The target is a cold-shock domain (CSD) protein from the FCB group of bacteria. Its site is a patch of strands and the loops beside them, here faced by a helical minibinder of 66 residues.

Target sequence: MTDEATTHATGTVEWFDAERGVGLISSDDGAAPCAVHAGTLRACGVASLAAGDRVRFQVRTEGGKRTATDLALLPAVQRWENEGGAVNPSA

Starting binder: DSEEEAIKRFFKKFKKLVEEAKSGGKVDARVLSKMFREIIKSFPLTPEQAEIALDLFFEILDKLEK

Backbone model:
């Protein structure tokens, strides 16, 4: 049984430089930041990232370098909005 | 020309800041991430140079975690 060494994470984009195609994400769990690359964004269908964007991603570690894969933007809904007010979705 | 100077200055400045932070004994990933962001934005690096700079950043982080 062999799985790729990935870890599910959420975080906040520290910065992303579209011209250079690189950026860093601050992981919510306090672990080291993760690199993010423009190629990954395109493969995941994400047009671009901006500082402060909330994202979910998987962490792939290669030789001590942490890289974000399978990245997606989290919903624009504020964390305090609609919390605890959810009811059953309509059937 | 100026691109080669930018990457050399980037490495010298980043390395110096890391050594200063280690002397203070309070260096972690968040500090380095902020330093790296400011330095990378201050230098006109090409995409290839930015990748090299990012690799160096993670090598330094790995050493700090030990």
């Amino acid at each position: 049984m062999t799985d790729e060494a990935t870890t599910h994470a959420t975080g906040t984009v520290e910065w992303f430089d579209a011209e250079r195609g690189v950026g860093l994400i601050s992981s919510d769990d306090g672990a080291a930041p993760c690199a993010v690359h423009a190629g990954t964004l395109r493969a995941c269908g994400v047009a671009s990232l901006a500082a402060g964007d909330r994202v979910r991603f998987q962490v792939r570690t290669e030789g001590g370098k942490r890289t974000a894969t399978d990245l997606a933007l989290l919903p624009a809904v504020q964390r305090w909005e609609n919390e605890g007010g959810a009811v059953n979705p309509s059937a | 020309d100026s691109e080669e100077e930018a990457i050399k200055r980037f490495f010298k400045k980043f390395k110096k800041l890391v050594e200063e932070a280690k002397s203070g004994g309070k260096v972690d990933a968040r500090v380095l991430s902020k330093m790296f962001r400011e330095i990378i934005k201050s230098f006109p690096l090409t995409p290839e140079q930015a990748e090299i700079a990012l690799d160096l950043f993670f090598e330094i982080l790995d050493k700090l975690e030990k």

The site includes the target's nonpolar W15, V22, L24, P33 and A35, along with charged E14, D17, R20, K65 and R66. All edits are to the binder, and the parent sequence is the best design so far. Every structure and binding effect below is a model prediction, and experiments might disagree.

## Mutant 1

Q: How does the starting binder fare with I40->V, P44->E, E51->Y and F57->P?

A: The modelled interaction gets much weaker, with no reliable pose. In the parent, I40 rests on target W15, E51 hydrogen-bonds to target H37, and F57 covers target L24 and P33. Proline at 57 removes a ring and may also disrupt helix 3.

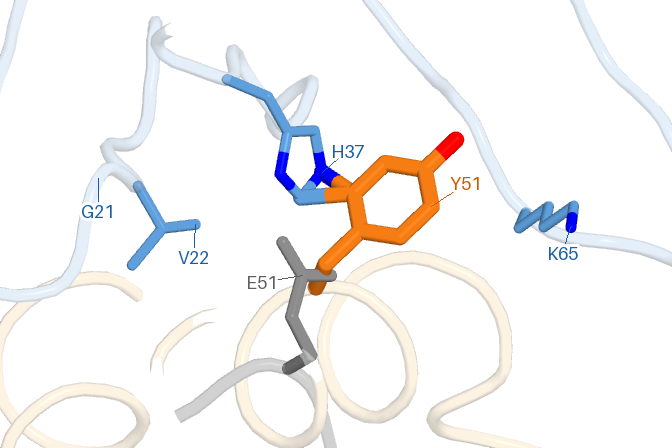
E51->Y beside target V22, H37 and K65, with the old side chain gray, the new one orange and the target's residues blue. Here and below, any dashes link polar atoms that lie close in one sampled model; a bond that most other predictions lack is treated as absent in the text.

## Mutant 2

Q: What follows from R30->Y, R37->F, F58->W and L61->H?

A: This mutant is inferior by the score, and its placement is uncertain. The parent's F58 lies against target L24, P33, C34, A35, K65 and R66, where tryptophan may be too bulky. Histidine also makes position 61, next to target P33, more polar.

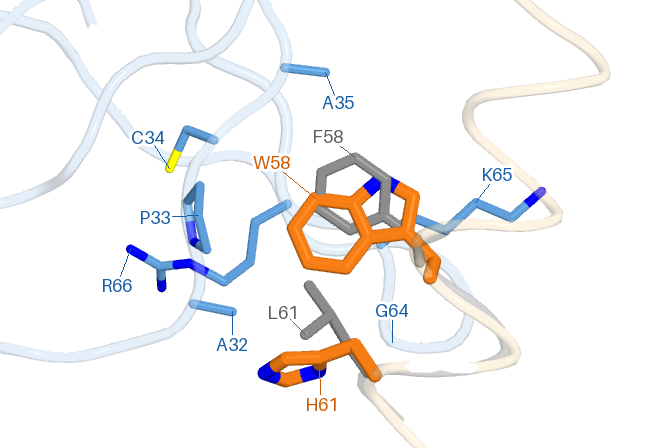
F58->W and L61->H near target P33, A35 and K65.

## Mutant 3

Q: What about R37->V, L45->Y, A50->M and F58->Q?

A: Binding is less likely, by the model, which cannot settle on a pose. Glutamine puts a polar group in place of the F58 ring. Methionine may crowd the spot where little A50 meets target R20 and V22.

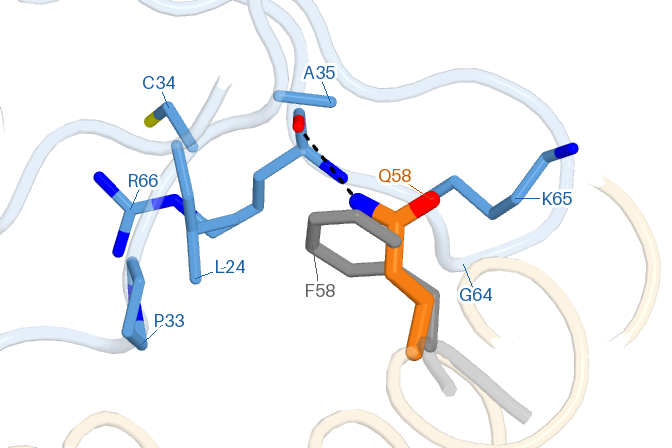
F58->Q with target L24, P33, A35 and R66.

## Mutant 4

Q: How do I40->Q, L54->S, F57->Y and F58->M compare with the parent sequence?

A: They are far inferior by the score, leaving no dependable pose. I40 had covered target W15, and L54 target V22 and L24. Making both polar plausibly costs the burial of these greasy surfaces.

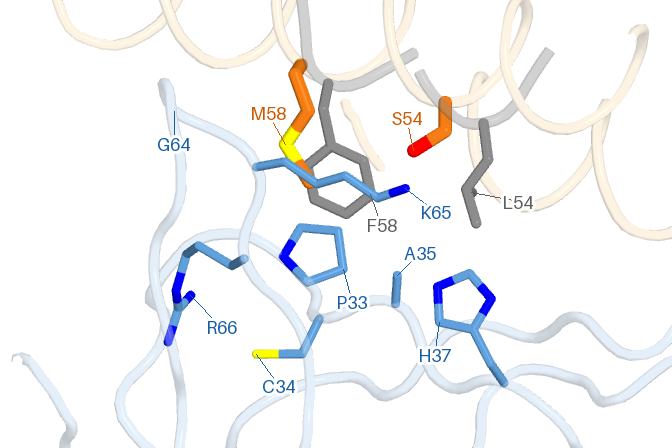
F58->M and L54->S, overlaid on the parent's pose, near target P33, A35 and H37.

## Mutant 5

Q: What happens with S33->A, R37->K, L54->A and F57->L?

A: The mutant is much less likely to bind, by the model, and cannot be placed with confidence. L54 and F57 both lean on target L24 in the parent, so shrinking them together probably leaves a gap.

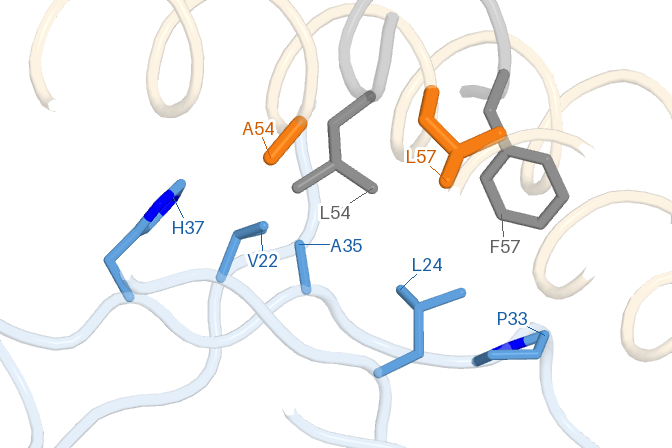
L54->A and F57->L facing target V22, L24 and P33.

## Mutant 6

Q: What is the effect of A29->N, S33->A, R37->H and P44->R?

A: The modelled interaction gets stronger, and this becomes the parent sequence. Where S33 only grazed the target, A33 makes a backbone hydrogen bond to target W15, perhaps because helix 2 sits closer. Position 29 shifts from target A32 to P33, and binder H37 keeps arginine's contact with W15. R44, like proline, just brushes target R20. R30 gains target E14, while F57 loses P33. No edit can be credited alone.

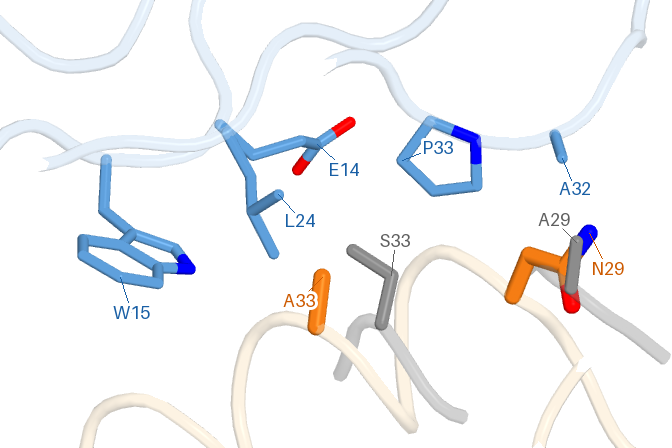
A29->N and S33->A near target E14, W15, A32 and P33.

## Mutant 7

Q: Where do F36->V, H37->F, R44->Q and F58->L lead?

A: The result is about level by the score, so the parent stays. V36 nearly loses target W15, and L58 keeps only target A35 and K65. New contacts may compensate: F37 lies on target D17 as well as W15, L54 reaches W15, and D62 meets target G64.

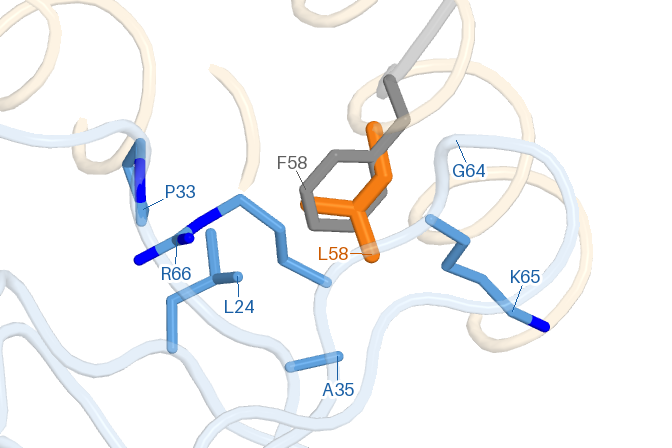
F58->L among target L24, P33, A35 and K65.

## Mutant 8

Q: What do F11->K, K16->R, L54->M and L56->I do?

A: They make binding more likely, by the model, and all are carried forward. Only position 54 has steady contact with the target. Leucine touched target V22 and A35, and the longer, flexible methionine adds L24, which may fill this nonpolar patch better. A33 also gains target E14 and L24, and E51 gains V22.

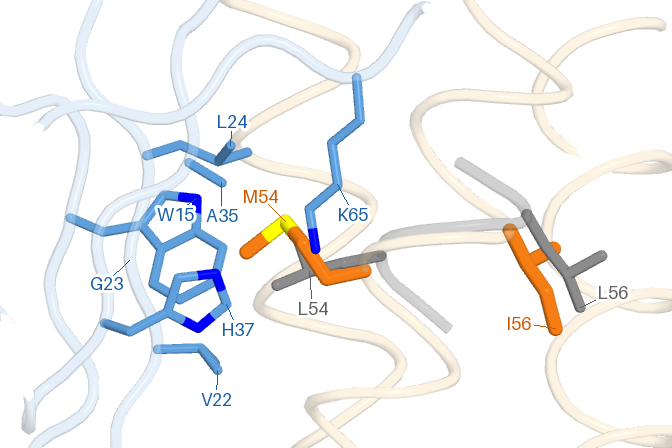
L54->M and L56->I, with target V22, L24 and A35.

## Mutant 9

Q: How does the binder respond to D1->S and L61->Y?

A: It is superior by the score and becomes the new parent sequence. Leucine met only target P33, whereas tyrosine covers A32 too. Aromatic rings stack well on proline, and position 1 has no lasting contact, so Y61 is the likelier cause.

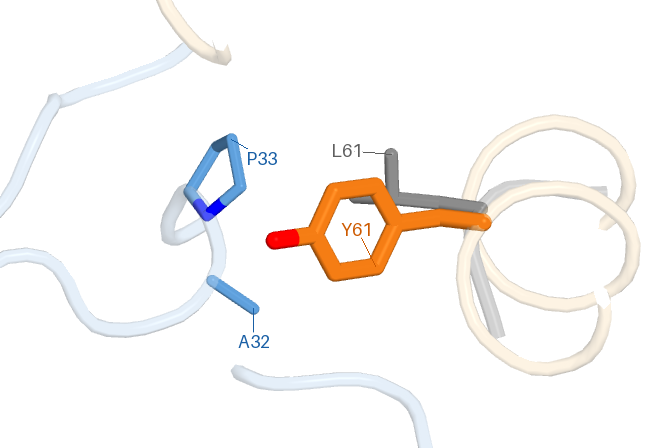
L61->Y beside target A32 and P33.

## Mutant 10

Q: What comes of K34->H, F36->P, I40->L and E51->Y?

A: The modelled interaction becomes far weaker. P36 gives up phenylalanine's packing on target W15 and L24 and may kink helix 2. L40 loses target R20, and Y51 touches target H37 without glutamate's hydrogen bond. H34 gains a hydrogen bond to target E14, but R30 loses its salt bridge there.

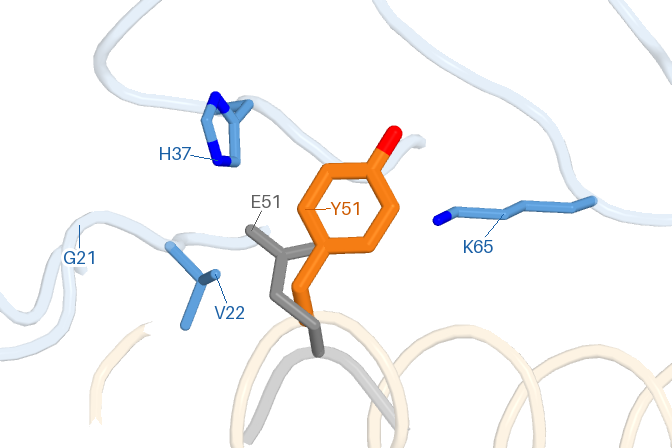
E51->Y near target G21, V22 and H37.

## Mutant 11

Q: What is the outcome of E19->R and E65->M?

A: By the model, this mutant is more likely to bind, and both edits are kept. Neither position holds a steady target contact before or after, so the contacts do not explain the gain.

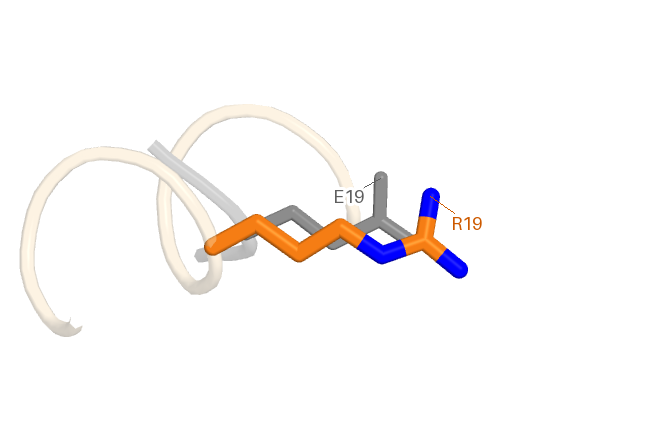
E19->R, with no target residue near enough to draw.

## Mutant 12

Q: How do K34->A and F36->S fare?

A: The pair is inferior by the score. Position 34 only skims target W15 either way, but small, polar S36 hardly reaches the W15 and L24 that phenylalanine covered, the likelier cost. M54 trades target V22 and A35 for W15.

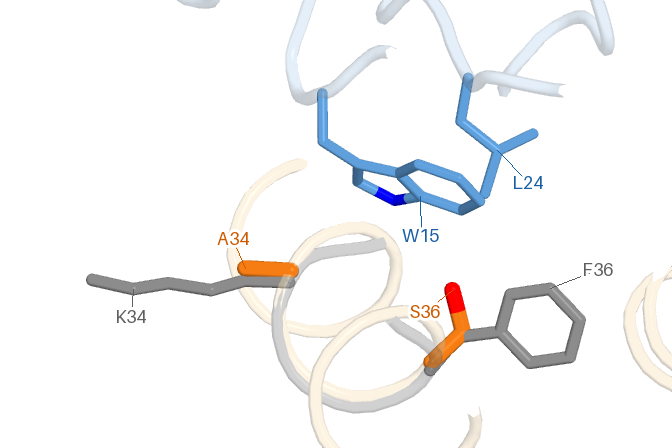
F36->S and K34->A opposite target W15 and L24.

## Mutant 13

Q: What results from F36->I, L45->M, E51->I and F58->Y?

A: The modelled interaction weakens. I36 only grazes target W15 and L24, and I51 loses glutamate's hold on target V22 and H37. M45 preserves the backbone hydrogen bond to target R20. Y58 hydrogen-bonds to the backbone of target P33, A35 and R66, but no longer packs against C34 or A35.

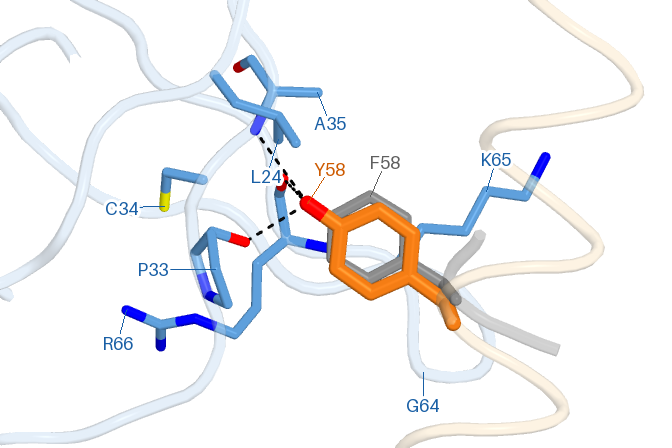
F58->Y among target P33, A35 and R66.

## Mutant 14

Q: And H37->D, K41->M, E51->R and Y61->Q?

A: Binding becomes far less likely, by the model, and no trustworthy pose emerges. Binder H37 had hydrogen-bonded to target D17, which would probably repel aspartate. R51 replaces the acid that paired with target H37, and Q61 removes the ring from target A32 and P33.

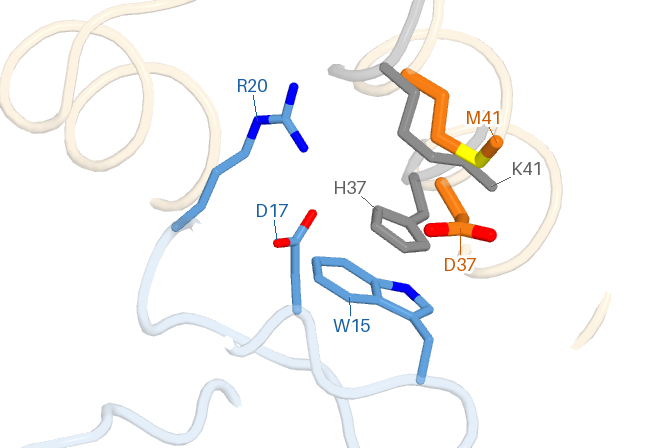
H37->D and K41->M, overlaid on the parent's pose, near target W15, D17 and R20.

## Mutant 15

Q: What do A21->K, E51->D, M54->I and F58->S bring?

A: The mutant is inferior by the score. D51 keeps the charge but seems too short, only brushing target H37. I54 retains just target A35, and S58 just target K65, so helix 3 covers much less of the site.

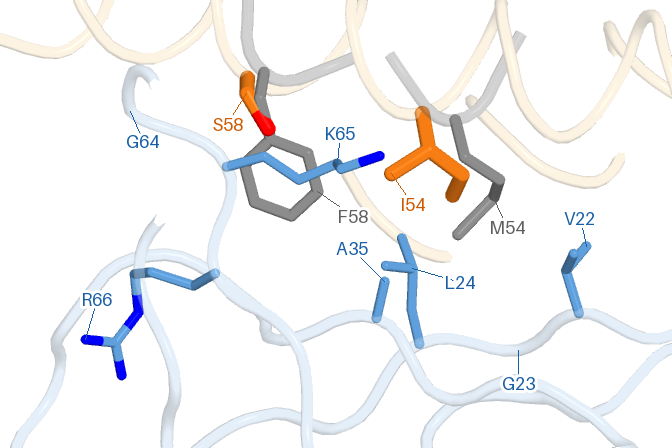
F58->S and M54->I facing target V22, L24, A35 and K65.

## Mutant 16

Q: What happens with S23->A, F36->S, F58->S and L64->V?

A: The modelled interaction is weaker. S36 again barely reaches target W15 and L24. S58 hydrogen-bonds to the backbone of target G64 and R66, which apparently cannot make up for the lost rings. D55 also swaps its salt bridge with target K65 for a hydrogen bond to target H37.

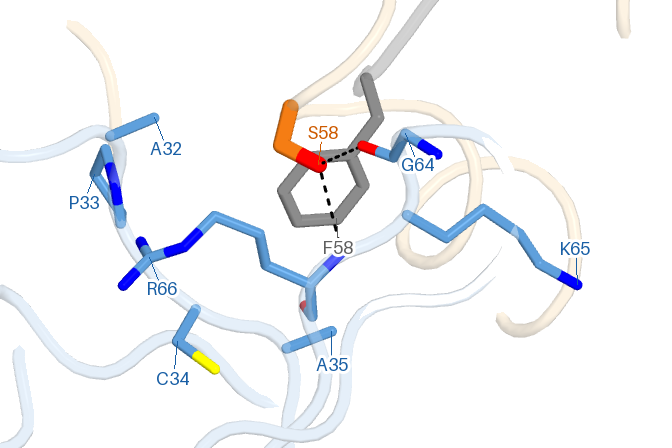
F58->S near target G64, K65 and R66.

## What the target wants

The best design is mutant 11, which accumulates the edits of mutants 6, 8, 9 and 11. It is far superior to the start by the score, with a confidently predicted interface.

Final binder: SSEEEAIKRFKKKFKRLVREAKSGGKVDNRVLAKMFHEIIKSFRLTPEQAEIAMDIFFEIYDKLMK

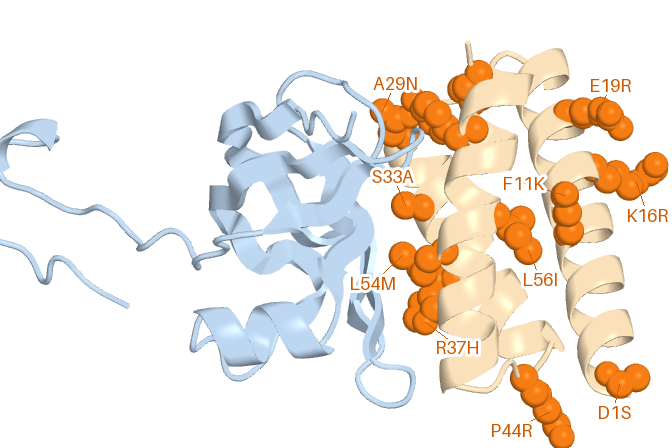
The final complex, with the target pale blue, the binder pale orange and the side chains changed from the start as orange spheres.

Because edits came in groups, the preferences at single positions are inferences. The predictions favor broad nonpolar cover. On helix 2, small A33, aromatic F36 and aliphatic I40 surround target W15. On helix 3, M54 spans target V22, L24 and A35, while the rings of F57, F58 and Y61 gather around target P33.

Around this core, the predictions favor matched polar partners: R30 with target E14, binder H37 with target D17, E51 with target H37, and D55 with target K65. N29 hydrogen-bonds to the backbone of target G30 and A31, and the backbone of L45 bonds to target R20.

They disfavor proline at 36 or 57, an acid at 37, replacing E51, and small or polar residues at 36, 54 and 58. Valine at 36 with leucine at 58 breaks even, but only in a mutant that gains contacts elsewhere.